The binder, a nanobody, covered a mostly helical patch on bacterial holo-[acyl-carrier-protein] synthase and reached a nearby loop. This surface mixed small and nonpolar side chains with polar groups and charges of both signs.

Target sequence: MIYGIGIDLVRISRIDAAIDRHGDRFAQRILSDHELTQYAANRRRAQFVAKHFAAKEALLKALGTGLRMGIQWRHMEVRNNTLGKPYLVCGGRVQELFDEHSITASFLSLSDEDEYAAAFVTLVCGRS

Starting nanobody: QVQLQESGGGLVQAGSSLRLACAATGSTVNILAMGWYRQAPGKQRGMVAIIDDKRYTIYADSVKGRFTISRDNAKNTVYLQMNSLKPEDTATYYCHALAEVRTGSGVQFFNYWGQGTQVTVSS

Predicted structure:
């Protein structure tokens, strides 16, 4: 059963401007340790951050919480499987909310063009 | 499999220097980035410094100007020179490495962590 869905669209130039203004501190705020190491090695850092930010925003929309109820950026991490398919790894307060609402799976799709990154998240729940 | 071996930790007085080293050993194709993270008791683990294979560096604000990360790509070894140490720098320091593996189906990324080395700075 679908618990919720979320979509987010992020203008990459907004992220690029944030990185220009604040340096890597912007990325440090929203990326997990694993993501931050990938960010450092990435040639298109603004695009990388925009995709990961959109993914986390889409997850929060699917939950319906925003960045509230004790949720922090580090509770959400985007990883890639062996075929390069992105997926979410959740912990901390996000995982607690998943358990409370019987959310058993999350699905992520990412897309980007020159101007935008888009993310779509579906949360699936079981009964009882 | 890649193993990370940290060295150089210890107990020092405030104002002293230490140099941490972390060597990546084992079968790996490409180490794209290496870094140092630290965790003090009761605190969450945080980034200290990261360096990629082209020597792009990122530092936490709390260590800028005092710590320097460097890398020997031929040896897959990262170093952290820690100067002007403060009691607030007391933590377990973990080495992290991002490896890239190219396969017939694409590129995969693997994350490796060391066991940690203790740095204790007394006042």
């Amino acid at each position: 059963m679908i618990y919720g869905i979320g979509i987010d669209l992020v203008r990459i130039s907004r992220i690029d401007a944030a990185i220009d203004r604040h340096g890597d501190r912007f990325a440090q705020r929203i990326l997990s340790d694993h993501e931050l190491t990938q960010y450092a090695a990435n040639r298109r850092r603004a695009q990388f951050v925009a995709k990961h930010f959109a993914a986390k925003e889409a997850l929060l929309k699917a939950l319906g919480t925003g960045l509230r109820m004790g949720i922090q950026w580090r509770h959400m991490e985007v990883r890639n499987n062996t075929l390069g398919k992105p997926y979410l790894v959740c912990g901390g307060r996000v995982q607690e909310l998943f358990d409370e609402h019987s959310i058993t799976a999350s699905f992520l799709s990412l897309s980007d063009e020159d101007e935008y990154a888009a993310a779509f998240v579906t949360l699936v729940c079981g009964r009882s | 499999q890649v193993q990370l071996q940290e060295s150089g930790g210890g107990l020092v007085q405030a104002g002293s220097s230490l140099r941490l080293a972390c060597a990546a050993t084992g079968s790996t194709v490409n180490i794209l980035a290496m870094g140092w993270y630290r965790q003090a008791p009761g605190k969450q683990r945080g980034m200290v410094a990261i360096i990629d294979d082209k020597r792009y560096t990122i530092y936490a604000d709390s260590v800028k100007g005092r710590f320097t990360i460097s890398r020997d790509n031929a040896k897959n070894t990262v170093y952290l020179q820690m100067n002007s140490l403060k009691p607030e720098d007391t933590a377990t320091y973990y080495c992290h490495a991002l490896a890239e593996v190219r396969t017939g189906s694409g590129v995969q990324f693997f994350n490796y962590w060391g066991q940690g080395t203790q740095v204790t700075v007394s006042s």

All structures and binding changes described here were predicted by computation, and none was observed experimentally. Residues are numbered sequentially along each chain, without an antibody numbering scheme. Every change was made in the binder, and each variant was built on and compared with the best design so far, called the working design.

## A33F and I58Y

A33 in CDR1 grazed target T37 and A41, while I58 in CDR2 packed against target D24, Y39 and A40. Predicted binding was much weaker, and the variant could not be placed confidently. Either aromatic ring may have crowded the helical surface.

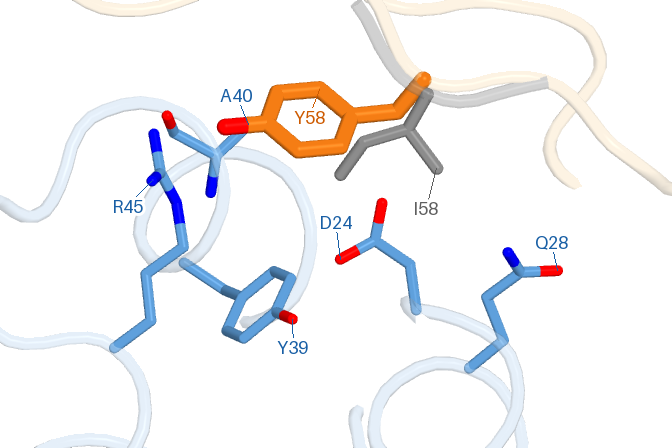
I58Y laid onto the earlier design's pose near target D24, Y39 and A40, with the old side chain gray, the new one orange and target residues blue. These views use one predicted model apiece and draw its polar contacts as dashes; only those that persist from model to model count as bonds in the text.

## Y56F and Q108M

Y56 in CDR2 hydrogen-bonded to target D24 and packed on target R45; Q108 in CDR3 rested on target T82. The pair was predicted to diminish binding and gave no reliable pose. Both changes removed polar groups, including the hydroxyl available to D24, but their effects could not be separated.

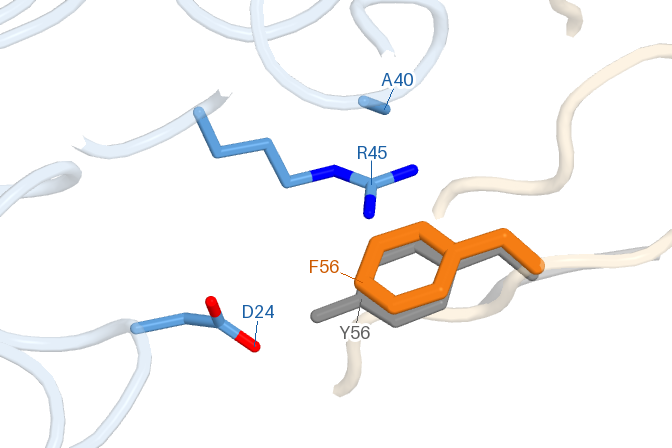
Y56F beside target D24, A40 and R45.

## K54T and Y56R

In CDR2, K54 lay near the like-charged target R43, and Y56 contacted target D24 and R45. Predicted binding was essentially unchanged. T54 only brushed R43, while R56 packed on target R45, close to both arginines' positive charges. Removing one repulsion may have offset adding another. The hydrogen bond to D24 appeared dispensable in this combination.

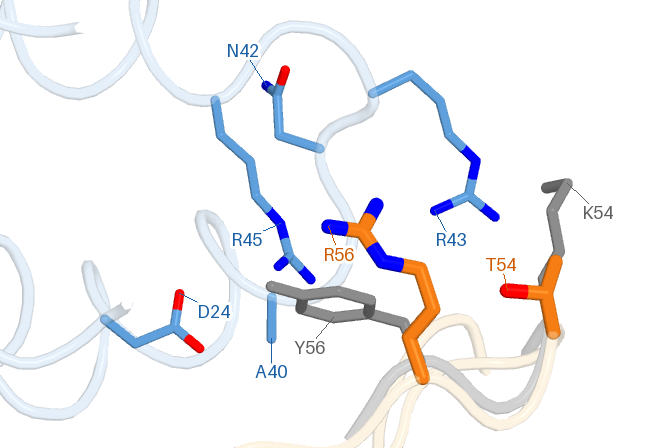
Y56R and K54T near target D24, R43 and R45.

## Y56W and Q108A

These changes enlarged Y56, which touched target D24 and R45, and shortened Q108, which touched target T82. The variant was a far poorer predicted binder, with no dependable pose. An ill-fitting indole, lost packing on the loop, or both could have been responsible.

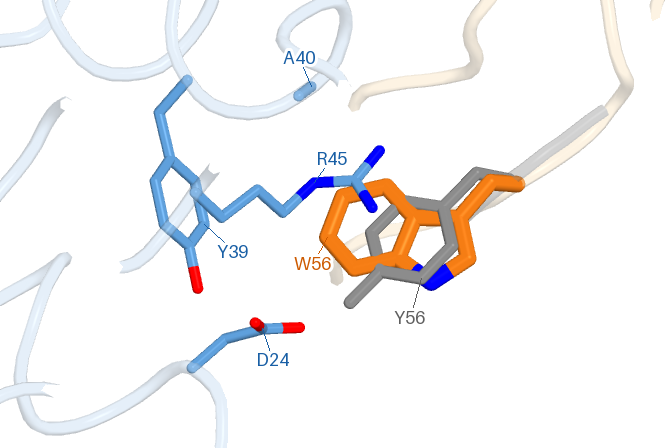
Y56W among target D24, Y39, A40 and R45.

## L32F

L32 in CDR1 made only glancing contact with target A41. Phenylalanine here was predicted to diminish binding sharply, and the complex could not be modelled with confidence. So light a contact explained little, though the rigid ring may have clashed or disturbed CDR1.

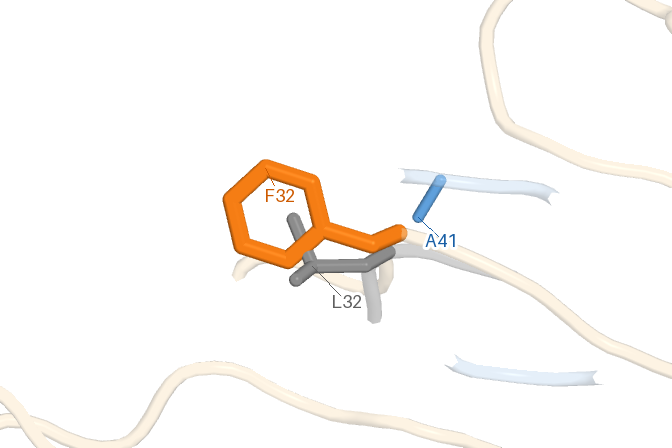
L32F next to target A41.

## I50Y and F109A

I50 in CDR2 packed on target L36, T37 and A40, and F109 in CDR3 skimmed target Q38. Predicted binding was greatly reduced, and no trustworthy pose emerged. Tyrosine may have been too bulky against the helix, although losing the ring at 109 could also have mattered.

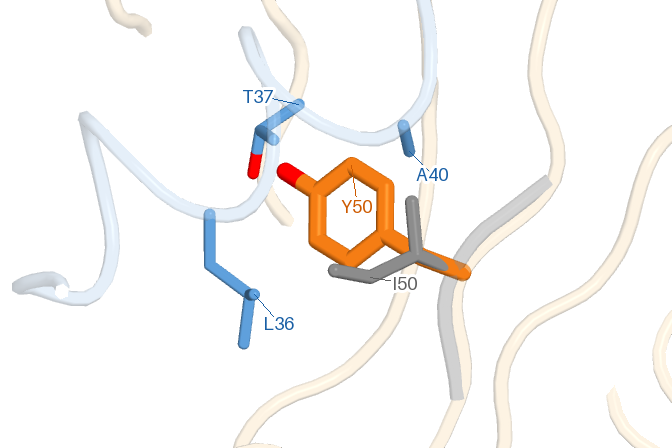
I50Y laid onto the earlier design's pose by target L36, T37 and A40.

## I50L

This change replaced I50, which lay against target L36, T37 and A40, with its isomer. The variant was predicted to bind more tightly and became the working design. L50 touched the same three residues, so the gain probably came from shape: leucine branches farther from the backbone and may have settled more comfortably on this patch.

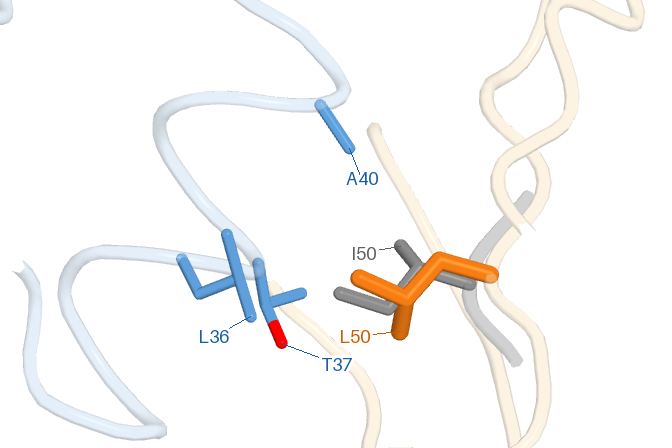
I50L against target L36, T37 and A40.

## D52E and Y56F

In the working design, D52 in CDR2 packed on target A41 and formed a salt bridge with target R43, while Y56 still met target D24 and R45. Predicted binding was far weaker, with the pose left uncertain. Glutamate kept the charge but may have been too long for the site. The missing hydroxyl at 56 was another possible cause.

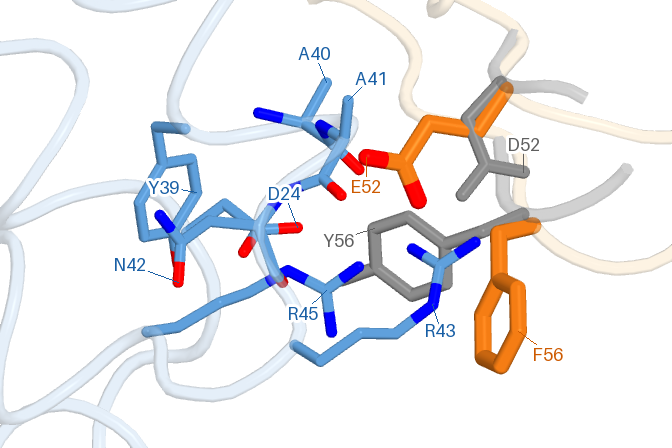
Y56F and D52E laid onto the earlier design's pose near target D24, A41, R43 and R45.

## L50I and D53L

L50 packed on target L36, T37 and A40, and D53 in CDR2 formed a salt bridge with target R43. This variant was predicted to bind more weakly. I50 retained L36 and A40, L53 found no lasting partner, and the salt bridge between binder R45 and target D33 disappeared. Undoing the earlier leucine gain probably contributed, so the cost of D53L itself was unclear.

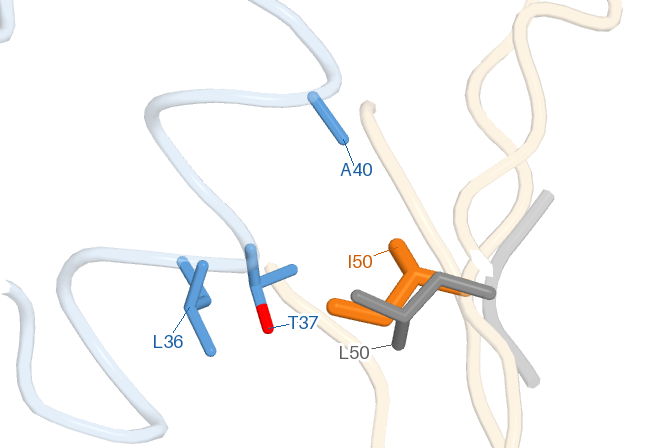
L50I beside target L36, T37 and A40.

## A33V and S105N

A33 lightly touched target T37 and A41, whereas S105 in CDR3 had no stable contact. Together the changes were predicted to diminish binding greatly. V33 packed on target T37, A40 and A41, and N105 grazed target T82 and L83, but binder D52 lost its packing on A41. The added contacts may have come at the price of displacing CDR2.

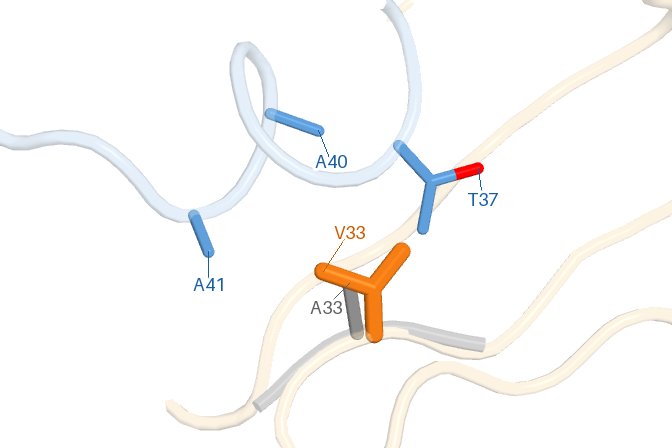
A33V facing target T37, A40 and A41.

## L98Q and F109T

Both positions lay in CDR3, where L98 packed on target T37 and Q38, and F109 on Q38. Predicted binding was much reduced, and the binder's placement became uncertain. Making both side chains polar plausibly stripped away nonpolar cover for this part of the helix.

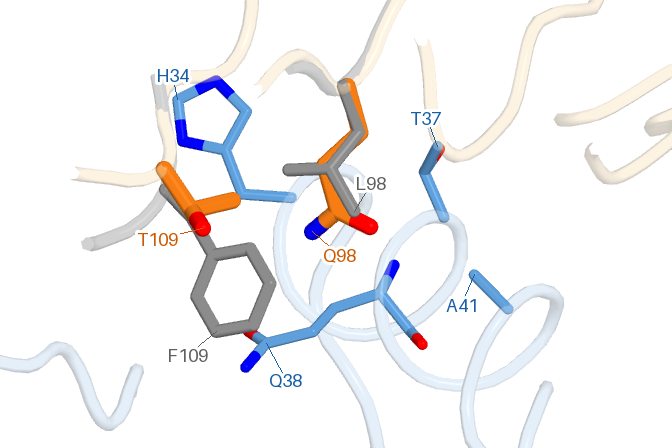
L98Q and F109T laid onto the earlier design's pose near target T37 and Q38.

## F109R and N111Y

F109 rested on target Q38, and N111, also in CDR3, on target H34. Predicted binding was improved, and both changes entered the working design. Y111 packed on H34 and Q38 and hydrogen-bonded to the H34 backbone and to Q38. R109 held no steady contact, while binder K54 gained packing on target R43. Tyrosine's broad ring and polar tip offered a likely explanation, though N111Y was never tested alone.

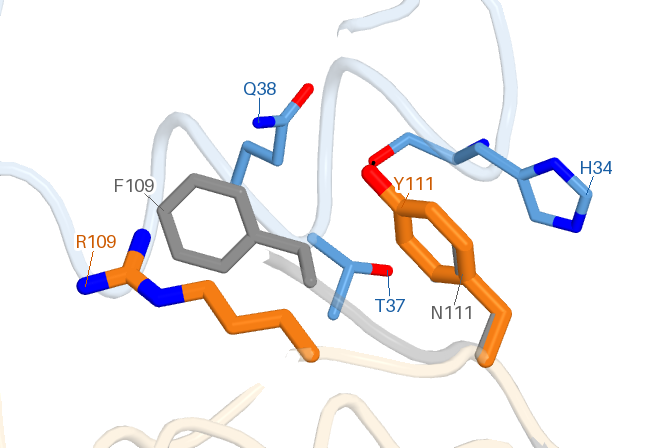
N111Y and F109R near target H34, T37 and Q38.

## L50A

L50, now packed on target L36 and A40, was cut back to a methyl group. The result was a much poorer predicted binder without a reliable pose. Alanine probably left a gap where leucine had covered nonpolar surface.

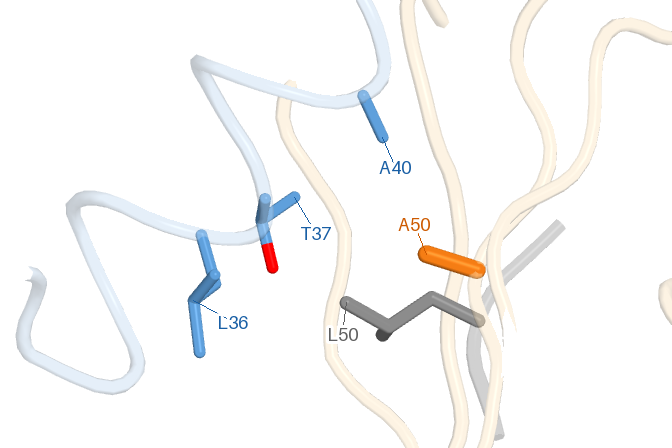
L50A opposite target L36, T37 and A40.

## L50F

The same leucine, in contact with target L36 and A40, was enlarged to phenylalanine. Predicted binding was far weaker, and no confident placement was found. Alongside the alanine and tyrosine variants, this suggested a site that needed a medium-sized aliphatic group and had little room for a ring.

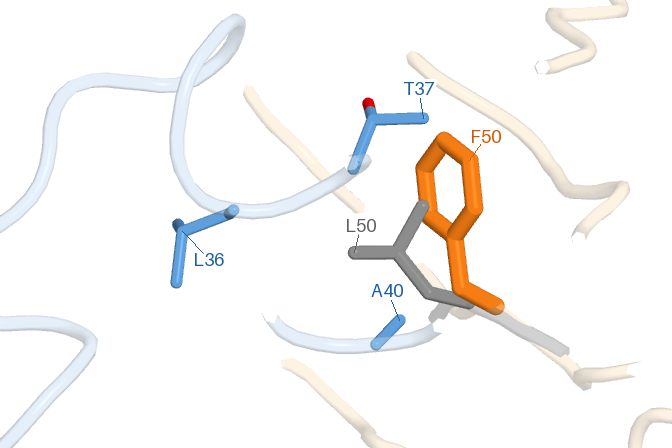
L50F beside target L36, T37 and A40.

## Y56E and I58W

Y56 touched target D24 and R45, and I58 lay against target D24, Y39 and A40. The variant was predicted to bind much more weakly and had no dependable pose. Glutamate could have repelled D24, and tryptophan could have overfilled the space at 58; neither effect was isolated.

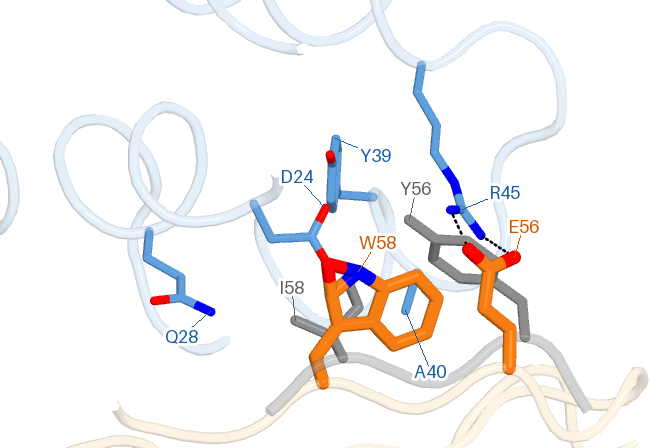
I58W and Y56E near target D24, Y39, A40 and R45.

## D52N and A99S

D52 packed on target A41 and paired with target R43, while A99 in CDR3 had no persistent contact. The pair was predicted to boost binding and was carried forward. N52 hydrogen-bonded to the backbone of target A40, and S99 remained out of steady contact. Binder V107 gained a backbone-to-backbone hydrogen bond with target T82, and R109 packed on target Q38.

Binder D53 lost its salt bridge to R43, and K54 lost both its packing and its like-charge encounter there. Asparagine's amide can donate a hydrogen bond where aspartate cannot, which may have helped, but S99 could also have reshaped CDR3.

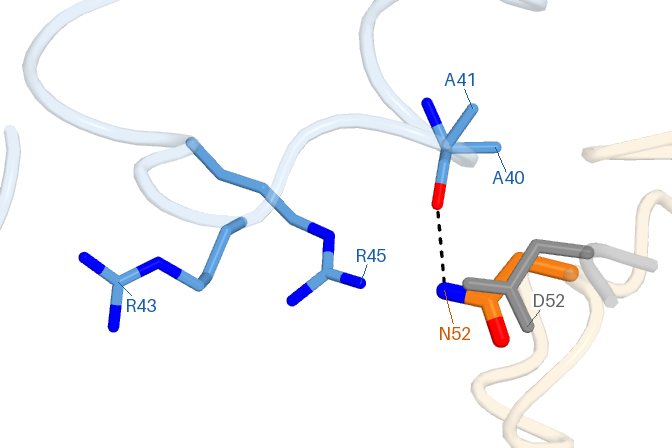
D52N near target A40, A41 and R43.

## L32I

L32, still just brushing target A41, was exchanged for isoleucine. Predicted binding stayed about the same, and the change was not kept. I32 packed on A41 without evident benefit, suggesting that this position tolerated a similarly sized aliphatic group better than a ring.

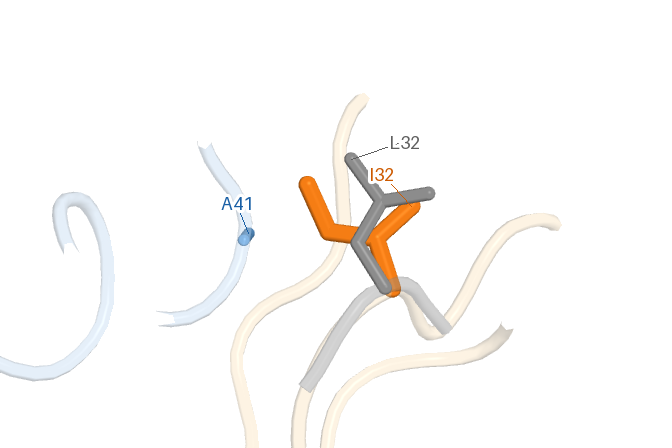
L32I next to target A41.

## R55K

R55 in CDR2 had no regular contact with the target. Predicted binding was effectively unchanged, and the working design kept arginine. K55 also made no steady contact, as might be expected of a charge-preserving swap outside the interface.

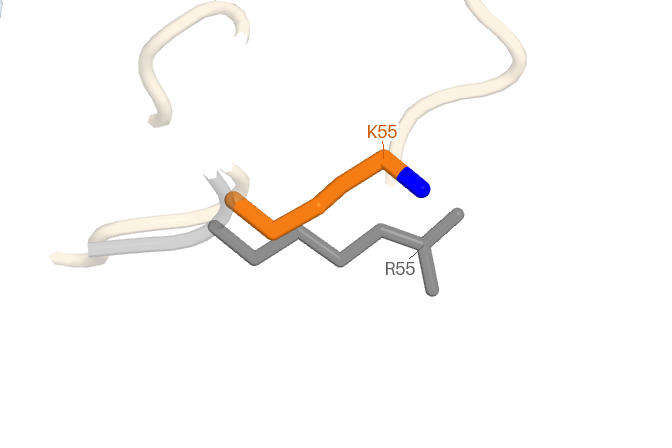
R55K, with no target residue close enough to be drawn.

## The final design and the target's preferences

The best design carried I50L, D52N, A99S, F109R and N111Y. Its predicted binding was far stronger than that of the starting nanobody, and its interface was modelled with confidence.

Final nanobody: QVQLQESGGGLVQAGSSLRLACAATGSTVNILAMGWYRQAPGKQRGMVALINDKRYTIYADSVKGRFTISRDNAKNTVYLQMNSLKPEDTATYYCHALSEVRTGSGVQRFYYWGQGTQVTVSS

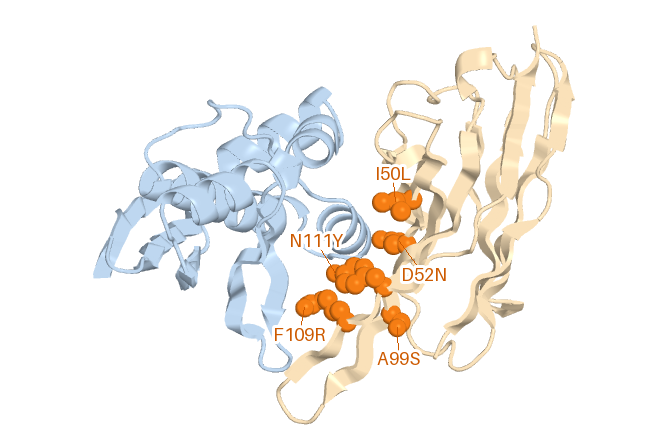
The whole final complex, with the target pale blue, the binder pale orange and side chains that differ from the start as orange spheres.

The predictions favored a close aliphatic fit on the target helix. Leucine at binder position 50, covering target L36 and A40, was the only gain isolated by a single change. Binder I58 packed on target D24, Y39 and A40, and L98 on T37 and Q38; both were best retained, although they were only changed in pairs.

Around this packing, the favored designs offered hydrogen-bonding side chains: binder N52 for the target A40 backbone, Y111 for Q38 with its ring on H34, and Y56 for D24. The first two arrived with partner changes, and arginine was tolerated at 56 alongside K54T. Salt bridges to target R43 appeared expendable.

Other contacts went untested. Binder Y37, R45 and W113 gathered around target D33, and Y37 and H96 hydrogen-bonded to target T37. Binder M47 covered target Q28 and L36, while Q44 and D61 engaged target R74 and R25, respectively.

The predictions argued most clearly against a ring at binder position 32 or 50 and against alanine at 50. With less certainty, they discouraged extra bulk at 33 and 58, glutamate at 52 or 56, and a polar residue at 98. Additional contacts alone did not ensure stronger predicted binding.